The starting design is a 76-residue helical minibinder that lays its second and third helices across the strands and neighbouring loops of Exosporium protein C from Paenibacillaceae. All structures and changes in binding described here are computed predictions, with nothing measured in the laboratory.

Target sequence: MAVLIEHVINVPTPITNGAAIDIPQTPAGQGIALVRVTIPAQYPVNRVQLDATVGLQGIAGIPRVLFRVFRDGTEIYYGLQGIETGLETFSLTSFIAADINVAPGVHDYVLSVEKLGAATQARVIGPIVFTALATA

Starting design: DDSDDEYDEAEVRRLMREMERFMRRFFRRNRGSERARNLVRMFRRMMRGAADSEDLSPREKRANLRWDFDMLKEIA

This is the structural model for those sequences.
């Protein structure tokens, strides 16, 4: 039986008809969500499962969106999602990331996006759901 | 159009200064912390990358930096 340490959920409010988050070209990045996890000292053997769901829109060309997850500023996970401007102009991207034996203390996990491919344009249009589930 | 760009460019510069002051305070309060150093480094990279982007309009830069600042405030 796993021990529940903490379950944290962040759902930044997306705007369906308003401004969205324009995705910058790599190596620039844009943070889009944050969760904070505290690991008690009694659980040095632990797991932190991160879940993300992000709505994307391709605006120009065939952009490739690079998702990155940082723990306290250090990248721990990445994923790539291709989108385009035709039949597949909208994407609802979901992924799971894992972090193992995270040190005791407070940790901030940041989800970011950046775009690969010159002369392309993409936008985060929502939803944005970013969660952390810490167990031991 | 052009006058809106001027306002947004000025706002980007203002946000950059305000965020830098905030990050310096955050780093001082957490002096000696590797976590604080790495977090500040991450935010500086995102902030400067967005501000210097050739792909984003001034309005888009302003919006992205505001989003960054809101997250930075949550970390502190």
């Amino acid at each position: 039986m796993a021990v529940l340490i903490e379950h944290v959920i962040n759902v930044p409010t997306p705007i369906t008809n308003g401004a969205a988050i324009d995705i910058p070209q790599t190596p620039a990045g844009q943070g889009i969500a944050l969760v904070r996890v505290t690991i008690p000292a009694q659980y040095p053997v632990n797991r932190v499962q991160l879940d993300a769901t992000v709505g994307l829109q391709g605006i120009a060309g065939i952009p490739r969106v690079l998702f990155r997850v940082f723990r306290d500023g250090t990248e721990i996970y990445y994923g790539l999602q291709g989108i385009e401007t035709g039949l597949e102009t909208f994407s609802l991207t979901s992924f799971i990331a894992a972090d193992i034996n995270v040190a005791p203390g407070v940790h901030d996990y940041v989800l970011s996006v950046e775009k690969l491919g010159a002369a392309t344009q993409a936008r985060v249009i929502g939803p944005i759901v970013f969660t952390a589930l810490a167990t031991a | 159009d052009d006058s809106d760009d001027e306002y947004d460019e000025a706002e980007v510069r203002r946000l950059m200064r305000e965020m830098e002051r905030f990050m310096r305070r955050f780093f001082r309060r957490n002096r000696g912390s590797e976590r604080a150093r790495n977090l500040v480094r991450m935010f500086r990279r995102m902030m400067r990358g967005a501000a210097d982007s050739e792909d984003l309009s001034p309005r888009e830069k302003r919006a992205n930096l505001r989003w960054d600042f809101d997250m930075l405030k949550e970390i502190a």

On the binder's second helix, R35 forms salt bridges with target D72 and D108, L39 rests against target D72, and M42 meets target F70, G73 and V110. On the third, N64 and D68 hydrogen-bond to target Q30, W67 sits among target P12, I21, I32 and I128, and M71 covers the target strand from G31 to A33. Between these helices, binder D55 pairs with target K115. This design is the initial running best, and changes carry forward only when a candidate outranks the running best.

R35->L + I75->Y ranks far worse. Leucine still touches target V106 but cannot pair with target D72 or D108, while tyrosine adds hydrogen bonds to target N10 and the L34 backbone. Depriving the acidic patch of a polar partner is a plausible cause, although the tyrosine may share responsibility.

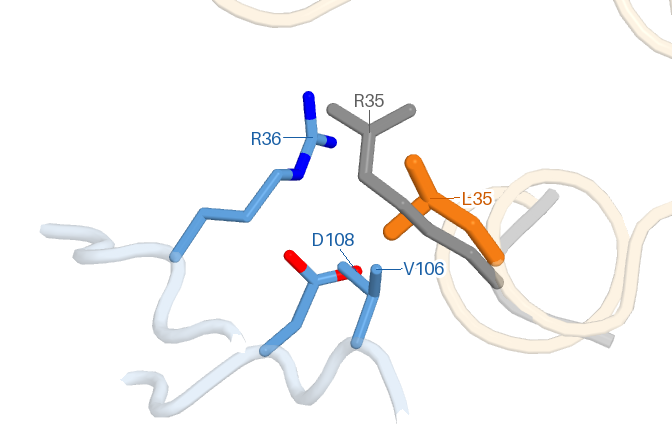
R35->L near target R36, V106 and D108, with the old binder laid onto the new pose, the old side chain gray, the new one orange and target residues blue. Each close-up shows one of several predicted models, with close polar atoms joined by dashes; the discussion ignores those that don't recur across predictions.

L39->S + E60->L brings a large predicted loss. Binder L39 previously lay against target D72, and binder E60 against the like-charged target D22. The candidate cannot be placed reliably, so no new contacts explain the result.

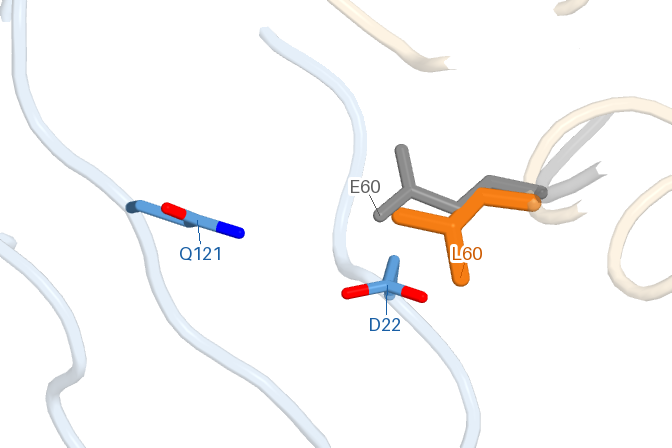
E60->L near target D22 and Q121, with the candidate laid onto the earlier pose.

With D55->S, the design ranks worse. The salt bridge to target K115 gives way to glancing contact with target Q25 and K115, and binder E74 loses touch with target L34. Either difference might contribute in this setting.

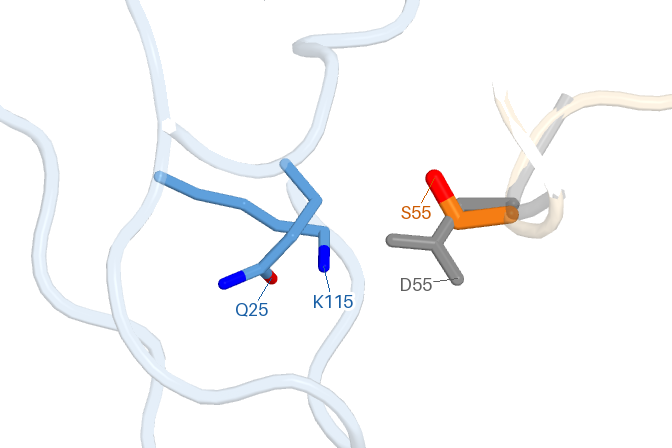
D55->S beside target Q25 and K115.

D55->Y gives a predicted loss. Tyrosine trades the pairing with target K115 for contact with target A118, which suggests that an aromatic ring finds little useful surface here.

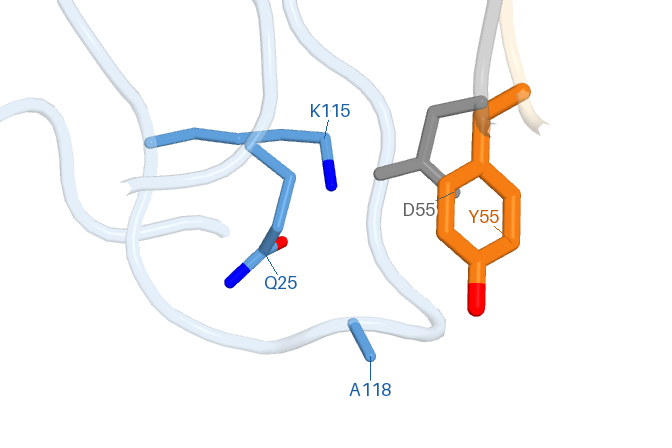
D55->Y with target Q25, K115 and A118.

L39->N ranks far below the running best. Where leucine rested on target D72, asparagine leaves the complex without a dependable arrangement. Serine also accompanied a large loss here, so the position may need a nonpolar side chain, whether to cover the target or to stabilize the binder's helix.

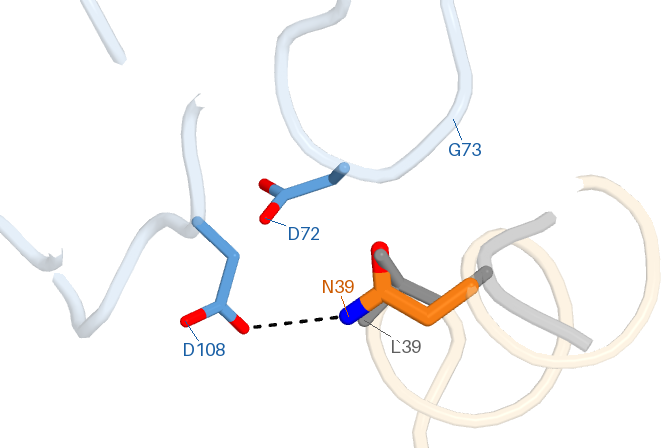
L39->N near target D72, G73 and D108.

E74->Q yields a predicted gain and enters the running best. Both side chains lie against target L34, so the contacts do not explain the difference. A neutral amide may be easier than a carboxylate to shelter from water beside a leucine.

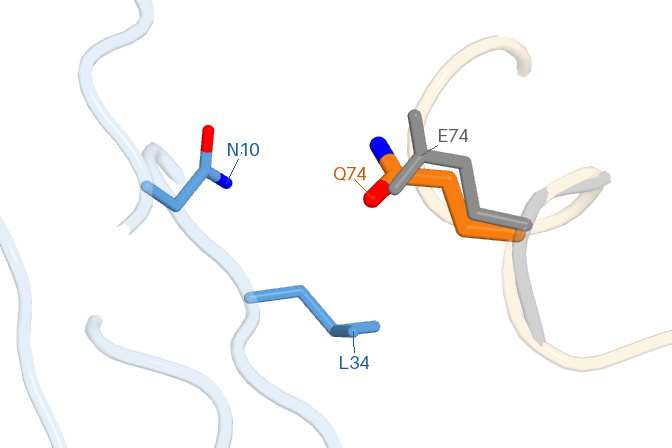
E74->Q beside target N10 and L34.

D55->A + D68->A leaves the ranking essentially unchanged and is set aside. The salt bridge to target K115 and the D68 hydrogen bond to target Q30 disappear, while binder M71 reaches target V110. Neither polar link seems indispensable, so the earlier losses at binder position 55 probably involve more than a missing charge.

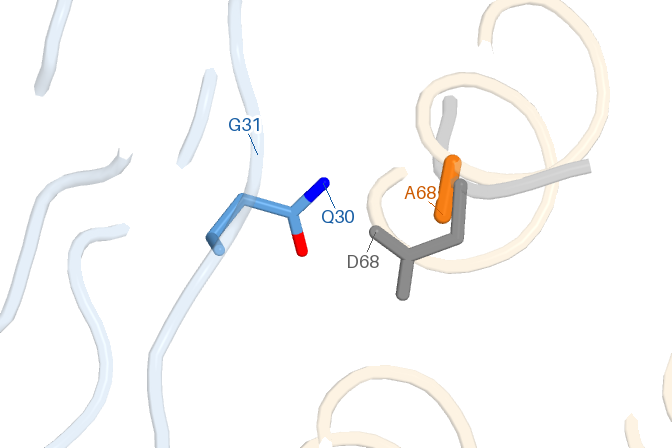
D68->A near target Q30 and G31.

The candidate N38->S + N64->S ranks worse. Binder position 38 exchanges contact with target G73 for a hydrogen bond to the target D72 backbone. Binder S64 keeps a hydrogen bond to target Q30 but loses asparagine's other contacts there and its bond to the target D22 backbone. Serine may be too short to bridge these sites, though the changes are not tested separately.

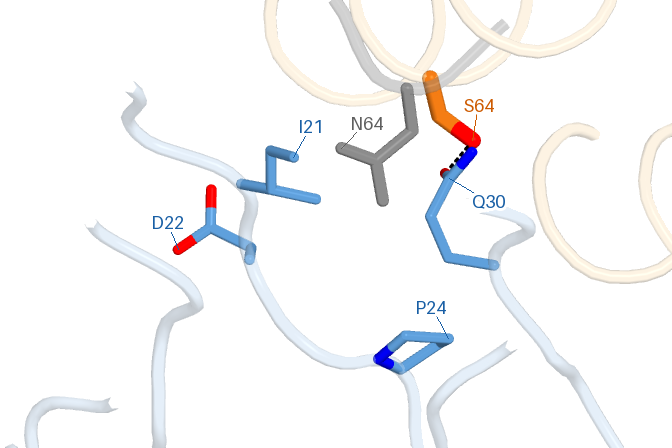
N64->S among target I21, D22, P24 and Q30.

L56->F + M71->L ranks better, and both changes carry forward. In the binder's loop, leucine only grazed target D22 and P24, whereas phenylalanine lies along target D22, I23 and P24. Binder L71 covers the same strand as methionine did, and binder D55 loses its salt bridge. The ring's broader contact could explain the gain, but neither change can be credited alone.

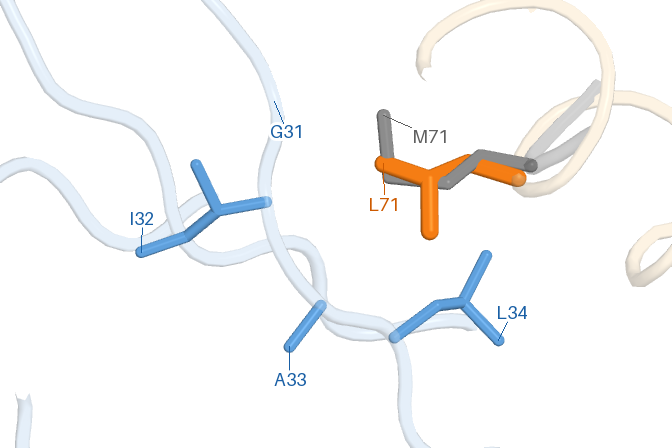
M71->L over target G31, I32, A33 and L34.

L39->I + M46->F ranks level with the running best and is not retained. Isoleucine preserves contact with target D72, consistent with a nonpolar preference there. Phenylalanine keeps methionine's contacts with target G29 to G31 and extends to target V110 and S112, without net benefit in this pairing.

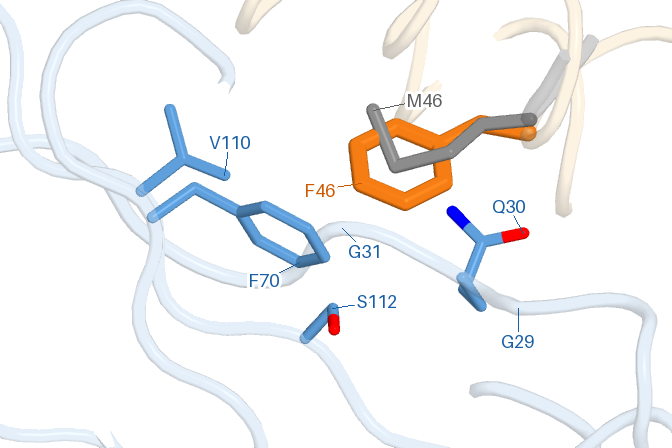
M46->F with target G29, Q30, G31, F70, V110 and S112.

R35->H + D68->E makes no appreciable difference to the ranking, so the running best stands. Histidine gives up arginine's salt bridges but hydrogen-bonds to target D72. Glutamate retains the bond to target Q30 and adds another to the target G31 backbone. A polar partner for target D72 may suffice, or the glutamate may offset a loss.

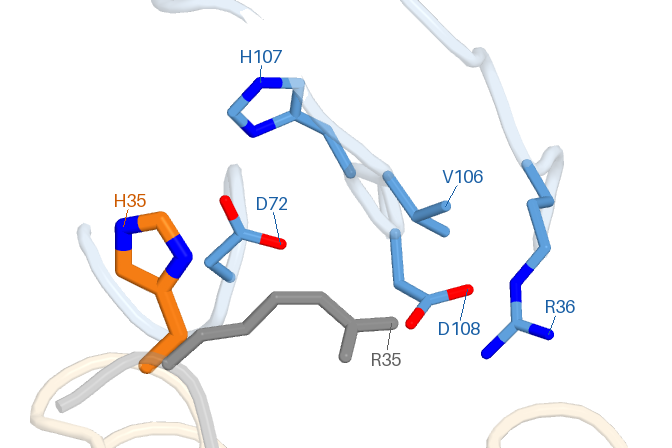
R35->H near target R36, D72, V106 and D108.

A large predicted loss follows R35->V + F43->M. Valine touches target D72 without any of arginine's polar bonds, and methionine loses phenylalanine's faint contact with target V110. The result echoes leucine at binder position 35, although replacing F43 could also disturb the binder's own packing.

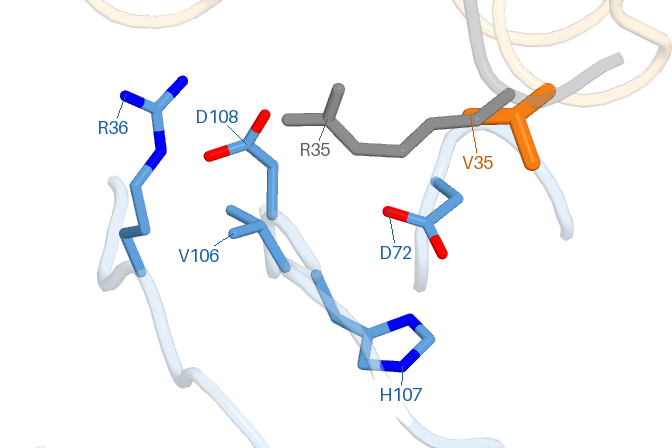
R35->V near target R36, D72, V106 and D108.

L71->M + I75->R ranks far worse. Binder L71 had covered target G31 to A33, while binder I75 touched target D108 and bonded through its backbone to target R36. No trustworthy placement emerges for the candidate. Because earlier designs accommodate M71, suspicion falls on the arginine, whose charge may repel target R36.

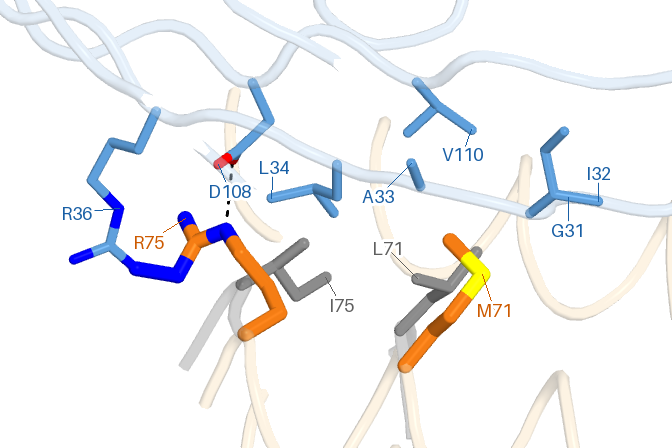
L71->M + I75->R with target G31 to L34, R36, D108 and V110.

For N38->K + Q74->W, the predicted loss is large. The original residues touched target G73 and L34, respectively, but the new complex is too uncertain to interpret. Added positive charge and excess bulk are both possible causes.

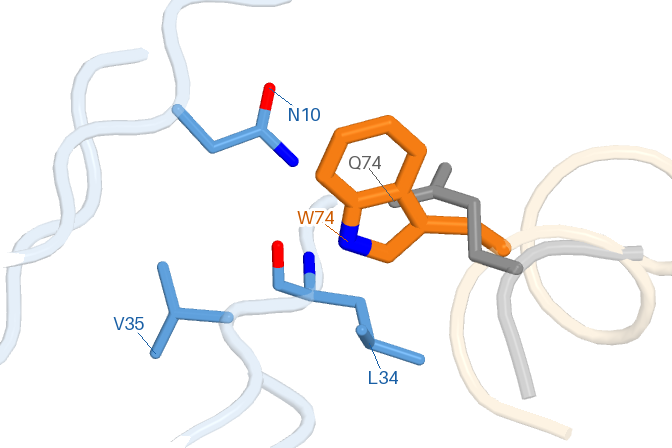
Q74->W near target N10, L34 and V35, with the candidate laid onto the earlier pose.

W67->I ranks about the same and is not adopted. Tryptophan spanned target P12, I21, I32 and I128, of which isoleucine keeps only I21. The shrinking contact does not account for the steady ranking, and a smaller hydrophobic group may be enough here.

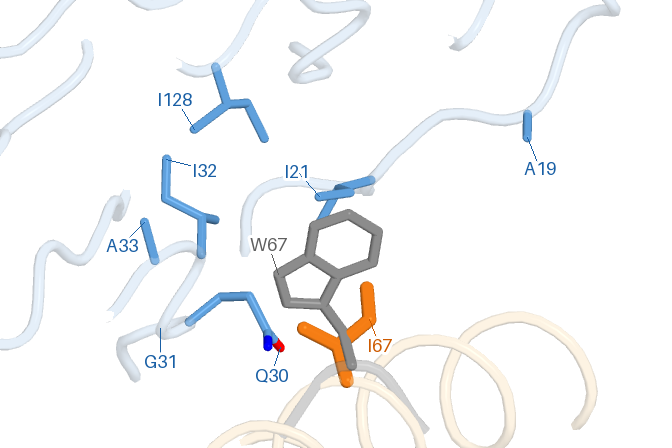
W67->I among target A19, I21, I32 and I128.

D8->H + M46->F produces a predicted gain and becomes the running best. Binder position 8, on the first helix, has no persistent target contact before or after. Binder F46 again extends methionine's footprint to target V110 and S112. Since the same ring brought no gain alongside L39->I, that isoleucine may have masked a benefit, or H8 may help indirectly.

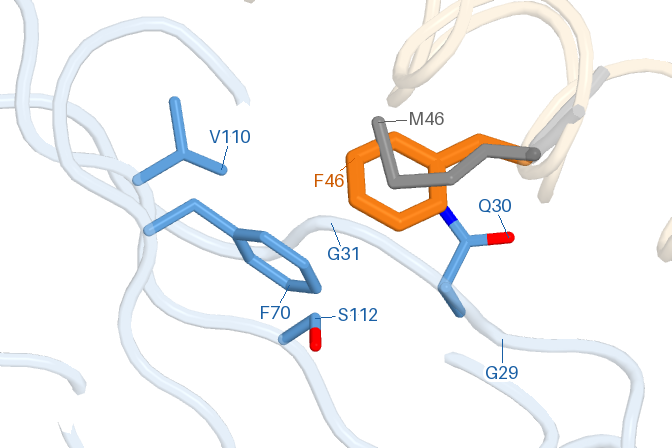
M46->F with target G29, Q30, G31, F70, V110 and S112.

The best design overall carries D8->H + M46->F + L56->F + M71->L + E74->Q. It ranks far better than the start, and its interface is predicted with confidence.

Final design: DDSDDEYHEAEVRRLMREMERFMRRFFRRNRGSERARNLVRMFRRFMRGAADSEDFSPREKRANLRWDFDLLKQIA

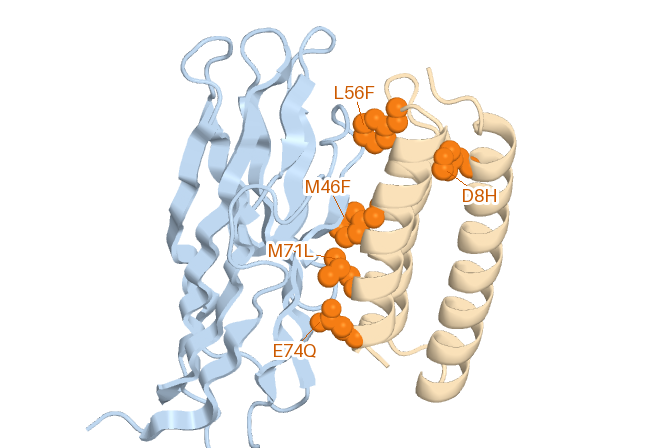
The whole final complex, with the target pale blue, the binder pale orange and side chains that differ from the start as orange spheres.

The predictions favor a binder that combines nonpolar coverage with well-placed polar groups. On the second helix, they favor a hydrogen-bond donor such as arginine at binder position 35, facing target D72 and D108, and leucine or isoleucine at 39. The best design also places phenylalanines at binder positions 46 and 56, over target G29 to G31 and D22 to P24, and leucine at binder position 71, although each arrives with another change. On the third helix, the predictions favor asparagine at 64 to link target D22 and Q30, a hydrophobic residue at 67 that need not be large, and neutral glutamine at 74 beside target L34, the only gain traced to a single change. They argue against small polar residues at binder position 39 and serine or tyrosine at 55. On the weaker evidence of paired changes, they also discourage aliphatic residues at binder position 35, tryptophan at 74, and tyrosine or arginine in place of isoleucine at 75.